# What does this PadR-family regulator want from a nanobody?

The target is a PadR family transcriptional regulator from Nostocaceae, possibly one domain of it: MAKHQFLLSSLEQDLLTLLRSHNGFYGLEILNVINQVRSKYKIKLLTCGSLYTTLGRMETQNFITSISSKTEKTPRRRYYTISQSGEEALKLIEEYRDRLASWSK

The binder is a 118-residue nanobody, and this is the starting baseline: EVQLQESGGGLVQAGGSLRLSCAASGSTVSSNNFGWYRQAPGKQREVVAVITSSGITEYVDSVKGRFTISRDNAKNTVYLQMNSLKPEDTAVYYCNVPVNRRTGRIEWGKGTLVTVSS

Residues are numbered sequentially along each chain, so the nanobody numbers are not a standard antibody scheme.

The site on the target combines a helix end (Leu19, Arg20, Ser21), the loop after it (His22, Asn23), strand residues including Ile67, Ser68 and Tyr79, and a second helix with Gln84, Ser85 and Glu87. It is a mixed surface: greasy and aromatic in the middle, polar at the loop, charged at the edges. In the starting model, the binder's CDR1 and CDR3 meet the loop, CDR2 lies over Tyr79, and framework residues Gln44 and Arg45 reach the second helix.

Nothing here was measured: the structures are models, and every effect on binding comes from a computed interface score.

## 1. Gly35Glu + Glu58Asp + Gly104Asn

This triple mutation is computed to be unfavorable, so the baseline stays. In the baseline, binder Glu58 (CDR2) hydrogen-bonds to target Tyr26 and Ser69 and packs against Tyr26 and Tyr79, while Gly35 and Gly104 make only marginal contact. The variant has no reliable modelled pose. Asp58 keeps the charge on a shorter side chain, which may reach those partners less well, but the three changes can't be separated.

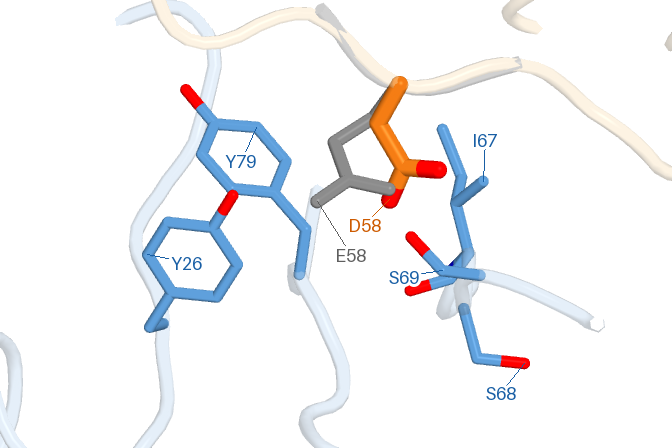
Glu58Asp laid onto the earlier design's pose, old side chain gray and new one orange, with target Tyr26, Ile67, Ser68, Ser69 and Tyr79 in blue. Dashes in these pictures mark polar contacts in a single prediction; the text counts only contacts that most of the models share.

## 2. Phe34Leu + Pro98Asp

The pair is expected to be a much weaker binder, and the baseline is kept. Binder Pro98 (CDR3) packs on target His22; Phe34 (CDR1) just grazes Asn23. No trustworthy pose shows what replaces these contacts. A likely factor is that Asp98 puts a charge where a compact nonpolar side chain had been, though Phe34Leu may share the blame.

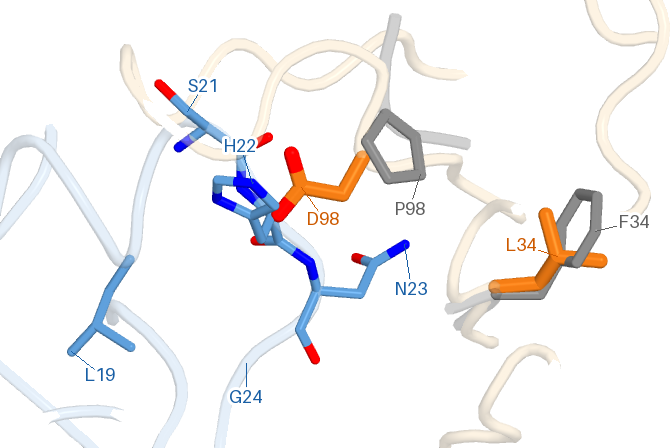
Pro98Asp and Phe34Leu laid onto the earlier design's pose, with target Leu19, Ser21, His22, Asn23 and Gly24.

## 3. Thr52Phe + Val97Leu

Here the modelled interaction gets much weaker, leaving the baseline unchanged. Binder Thr52 (CDR2) packs on target Tyr79, and Val97 (CDR3) lightly touches Asn23. Both replacements are larger, so crowding is a reasonable guess, but the prediction offers no dependable new contacts to check it against.

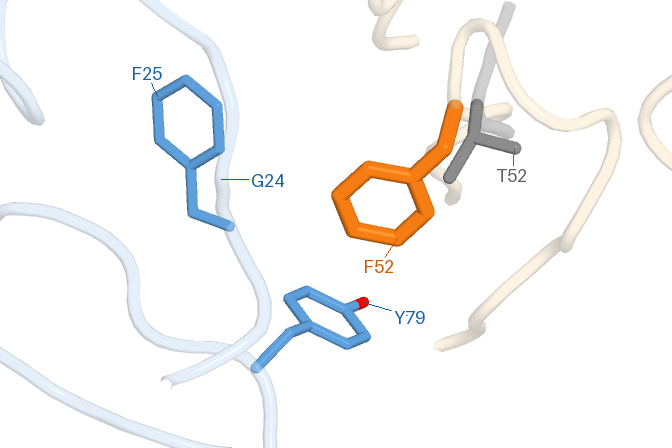
Thr52Phe, with target Gly24, Phe25 and Tyr79.

## 4. Glu58Asp + Gly104Pro

This combination is computed to be strongly unfavorable; the baseline carries on. Glu58 again starts with its bonds to target Tyr26 and Ser69, and Gly104 (CDR3) sits at the fringe of Arg20 and Ser21. The variant's placement is uncertain. Proline is far more rigid than glycine, which may disturb the CDR3 loop, on top of whatever the shorter Asp58 costs.

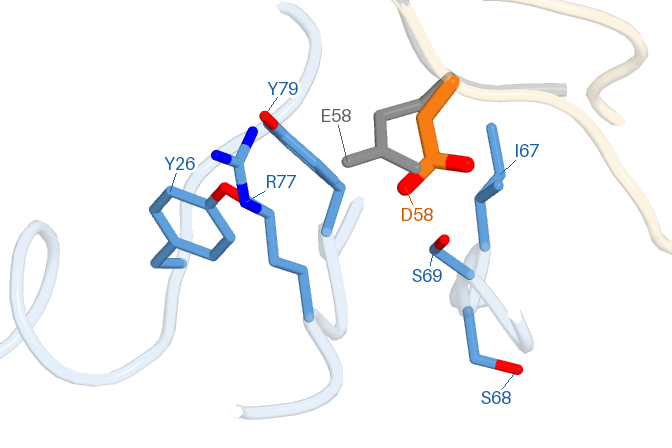
Glu58Asp, with target Tyr26, Ile67, Ser68, Ser69, Arg77 and Tyr79.

## 5. Asn96Ala + Val97Pro

The double mutant is expected to be a far weaker binder, so the baseline holds. Binder Asn96 (CDR3) hydrogen-bonds to target Asn23, and its neighbor Val97 brushes the same residue. Alanine's side chain cannot form that bond, which probably hurts, but proline next door could also matter. The model gives no firm view of the altered loop.

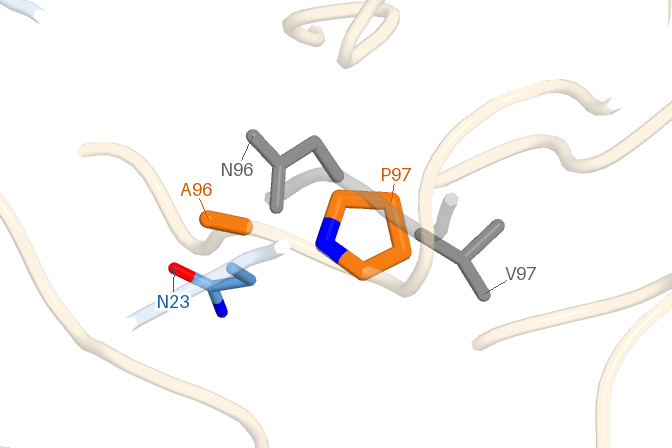
Asn96Ala and Val97Pro, with target Asn23.

## 6. Val50Ala + Pro98Gly + Ile106Leu

With these three mutations the modelled interaction gets much weaker, and the baseline remains. Binder Val50 (CDR2) packs on target Tyr79, Pro98 on His22, and Ile106 (CDR3) on Arg20. Two of the changes trim nonpolar side chains, so lost packing is a plausible cause. Without a confident pose, neither that idea nor the role of Leu106 can be tested.

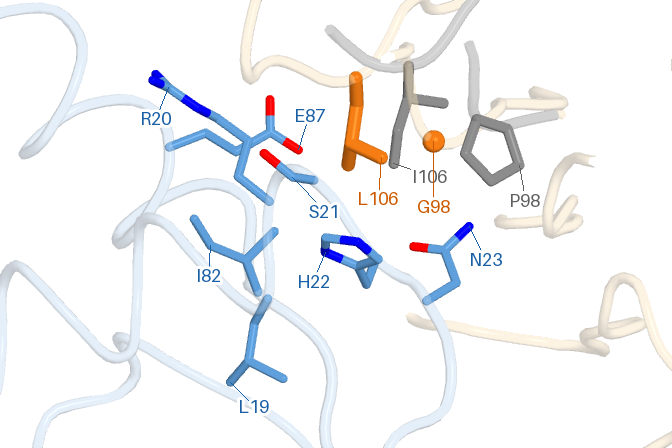
Ile106Leu and Pro98Gly, with target Leu19, Arg20, Ser21, His22, Asn23, Ile82 and Glu87.

## 7. Phe34Gly + Thr52Val

This pair is computed to be highly unfavorable, and the baseline does not move. Phe34 has slight contact with target Asn23, while Thr52 packs on Tyr79. Val52 is close to threonine in size but has no hydroxyl, and Gly34 removes a whole aromatic ring. The larger loss may well be at position 34, yet the two are not tested apart, and the new contacts are unknown.

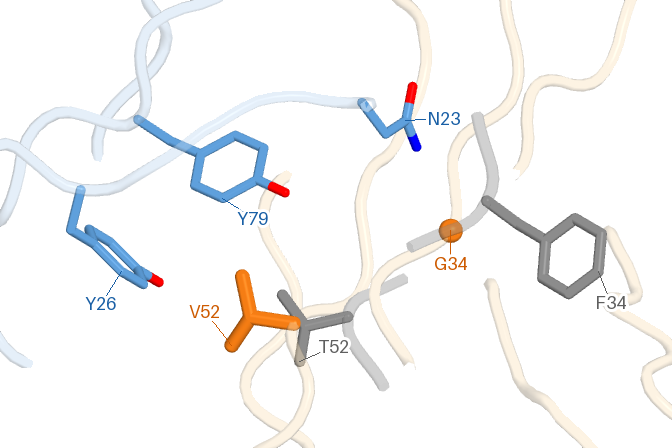
Thr52Val and Phe34Gly, with target Asn23, Tyr26 and Tyr79.

## 8. Gly35Asn + Gly104Thr

The variant is expected to be a much weaker binder; the baseline is retained. Both glycines make minor contacts in the baseline, Gly35 with target Asn23 and Gly104 with Arg20 and Ser21. Each gains a side chain here, so lack of room is one possible reason. No settled pose confirms it.

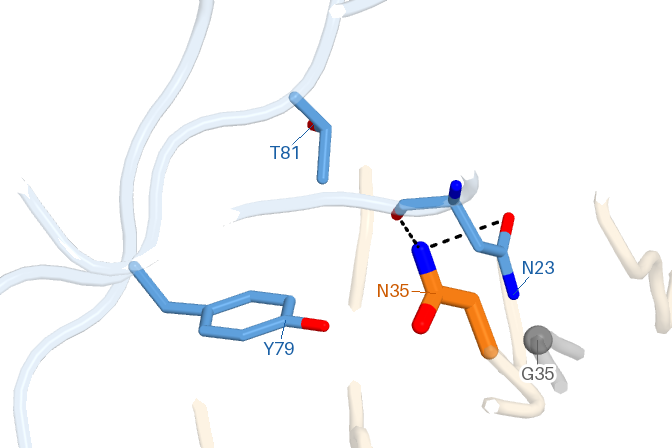
Gly35Asn, with target Asn23, Tyr79 and Thr81.

## 9. Thr52Ser

On its own, this mutation is computed to be unfavorable, and the baseline is unchanged. Thr52 packs on target Tyr79. Serine keeps the hydroxyl but loses the methyl group, so the likely cost is a little nonpolar contact with the aromatic ring. The pose is unclear, but the outcome belongs to this one mutation.

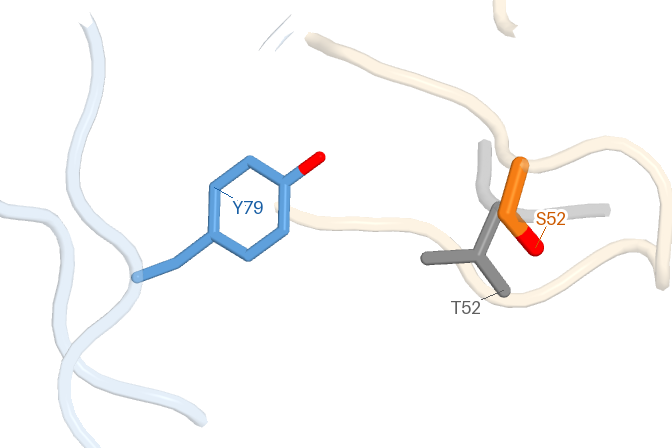
Thr52Ser, with target Tyr79.

## 10. Ile56Thr + Ile106Arg

The modelled interaction gets stronger, and this design becomes the new baseline. Ile106 only packed on target Arg20. Arg106 still packs there, and its side chain also hydrogen-bonds to the backbone of Arg20 and to Asn23 and forms a salt bridge with Glu87. Thr56 (CDR2) keeps a faint contact with Tyr26. Arginine's positive charge and several hydrogen-bonding groups plausibly suit this polar corner, although Ile56Thr came along with it.

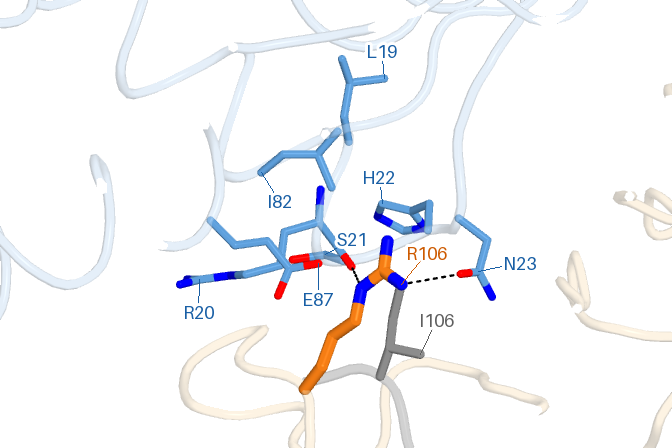
Ile106Arg, with target Leu19, Arg20, Ser21, His22, Asn23, Ile82 and Glu87.

## 11. Val50Tyr + Arg106Thr

Against the new baseline, this pair is expected to be a far weaker binder, so it is not carried forward. Val50 packs on target Ile67 and Tyr79, and Arg106 holds the bonds just described. Threonine has no positive charge to offer Glu87, and tyrosine is much bulkier than valine. Either could be responsible, and the pose is too uncertain to choose between them.

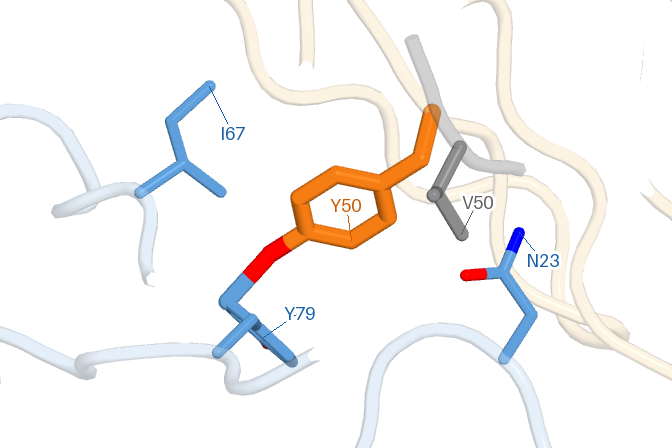
Val50Tyr, with target Asn23, Ile67 and Tyr79.

## 12. Glu58Ala

This single mutation is computed to be favorable and sets the new baseline. Glu58 hydrogen-bonded to target Tyr26 and packed on Tyr26, Ile67 and Tyr79. Ala58 gives up the bond but packs on Ile67, Ser68 and Tyr79. The gain suggests that a small, uncharged side chain fits this largely nonpolar patch better than a carboxylate does. Nearby, Thr56 now packs on Tyr79 while Val50 no longer does.

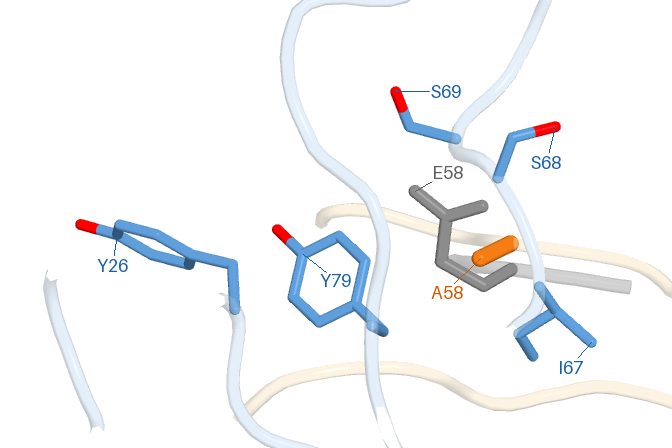
Glu58Ala, with target Tyr26, Ile67, Ser68, Ser69 and Tyr79.

## 13. Asn96Arg + Arg106Lys

The modelled interaction gets weaker, and the baseline stays. Arg96 picks up a salt bridge with target Glu87 and a side-chain bond to the backbone of Arg20. Meanwhile, Lys106 has no lasting contact, where Arg106 had bonded to the backbone of Leu19, Arg20 and His22 and to Asn23. Lysine keeps the charge but has fewer hydrogen-bonding groups, a likely part of the loss.

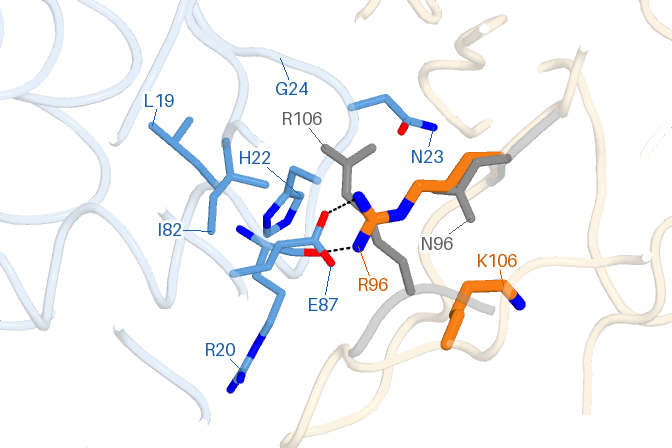
Arg106Lys and Asn96Arg, with target Leu19, Arg20, His22, Asn23, Gly24, Ile82 and Glu87.

## 14. Ser54Asp + Thr57Glu + Asn100Asp

The triple mutant is expected to be a stronger binder and replaces the baseline. Position 57 (CDR2) already shares a backbone-to-backbone hydrogen bond with target Lys70; Glu57 keeps it and adds a salt bridge to the same lysine. Opposite charges make that a sensible explanation. Asp54 and Asp100 have no steady contact with the target, so the contacts don't show whether they help. Asn33 (CDR1) also shifts, now bonding to and packing on His22.

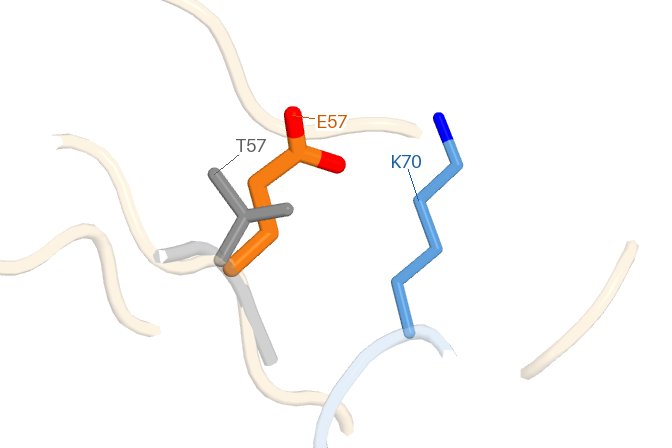
Thr57Glu, with target Lys70.

## 15. Asn33Gln + Ala58Tyr + Tyr59Ser

This set is computed to be strongly unfavorable, and the baseline is kept. Gln33 loses target His22 but bonds to Asn23, Gly24 and Tyr79. Tyr58 touches Ile67, Ser68, Ser69 and Tyr79, more than Ala58 did, and Ser59 keeps the backbone bond to Ser68. The contacts do not explain the large drop. Bulk at position 58 may be a problem, but nothing isolates it.

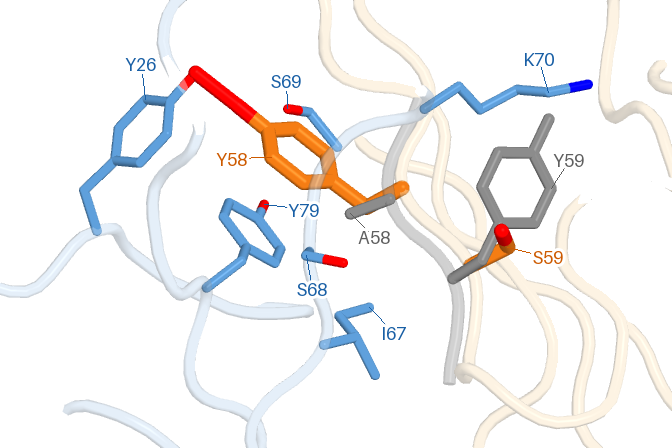
Ala58Tyr and Tyr59Ser, with target Tyr26, Ile67, Ser68, Ser69, Lys70 and Tyr79.

## 16. Tyr59Leu + Gly104Gln + Arg106Tyr

The variant is expected to be a weaker binder, so the baseline stands. Leu59 keeps the backbone bond to target Ser68 and adds packing on Lys70, but Gln104 finds no stable partner. Tyr106 has none either, so Arg106's bonds to the Leu19–Asn23 stretch disappear. Losing that polar network is the most visible cost, even though binder Arg45 gains a salt bridge with Glu87.

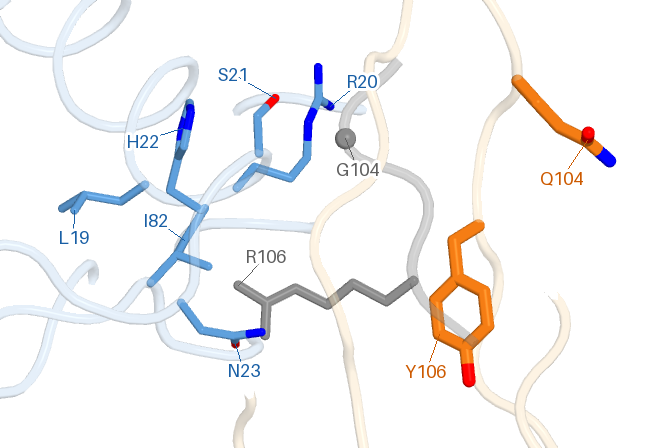
Arg106Tyr and Gly104Gln, with target Leu19, Arg20, Ser21, His22, Asn23 and Ile82.

## 17. Gly35Trp + Asn96Asp + Thr103Ser

Here the modelled interaction gets much weaker, and the baseline is untouched. Trp35 packs on target Asn23, Gly24, Ile67 and Thr81, yet Asp96 loses the bond to Asn23, and Asn33 loses His22. Tyr37 (framework) swaps its bond from Asn23 to Thr81. A very large side chain in place of glycine may be displacing its neighbors, at a cost its own packing doesn't repay.

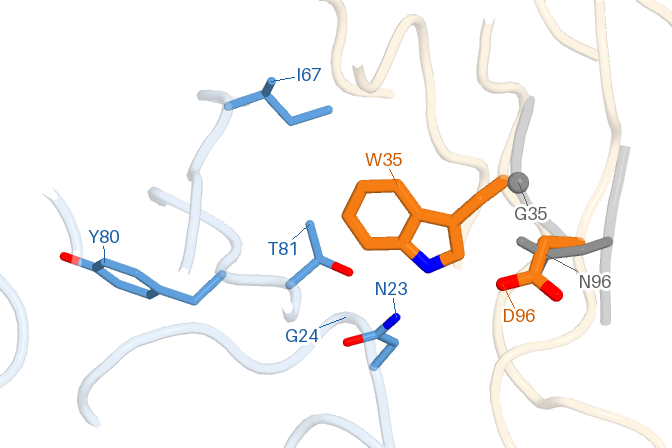
Gly35Trp and Asn96Asp, with target Asn23, Gly24, Ile67, Tyr80 and Thr81.

## The design that comes out best

The overall best is the step 14 design, which combines Ile56Thr, Ile106Arg, Glu58Ala, Ser54Asp, Thr57Glu and Asn100Asp. It is expected to be a far stronger binder than the start, and its modelled interface is confident: EVQLQESGGGLVQAGGSLRLSCAASGSTVSSNNFGWYRQAPGKQREVVAVITSDGTEAYVDSVKGRFTISRDNAKNTVYLQMNSLKPEDTAVYYCNVPVDRRTGRREWGKGTLVTVSS

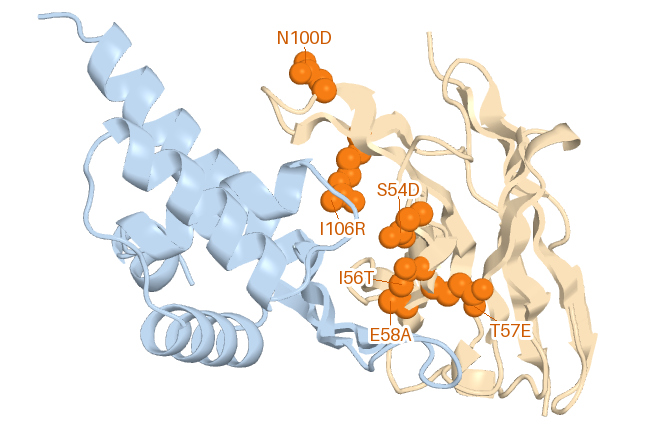
The whole final complex, target pale blue and binder pale orange, with side chains that differ from the start as orange spheres.

## What this target wants from a binder

The predictions favor arginine at position 106, facing the Leu19–Asn23 stretch. Isoleucine, leucine, threonine, lysine and tyrosine all belong to weaker-scoring designs, though always alongside other mutations. At 58, over Ile67 and Tyr79, small and uncharged looks best: alanine beats glutamate in a clean comparison, while aspartate and tyrosine appear only in losing combinations. At 57, an acidic side chain can pair with Lys70, but its benefit is not separated from Ser54Asp and Asn100Asp.

Elsewhere, the predictions favor leaving things alone. Thr52 is worth keeping, since even serine alone is unfavorable. Asn96, with its bond to Asn23, and the compact, nonpolar Val50 and Pro98 have no better replacement here, and Gly35 and Gly104 are best left as glycine; the evidence for all five comes from combined mutations. Val47 on Ile67 and Gln44 on the second helix also contribute contacts, but were never varied.

What to avoid is bulk at 35 and 58, and giving up Arg106. Nor should new contacts be taken as proof of progress: steps 13, 15 and 17 all gain some and are still predicted to bind less well.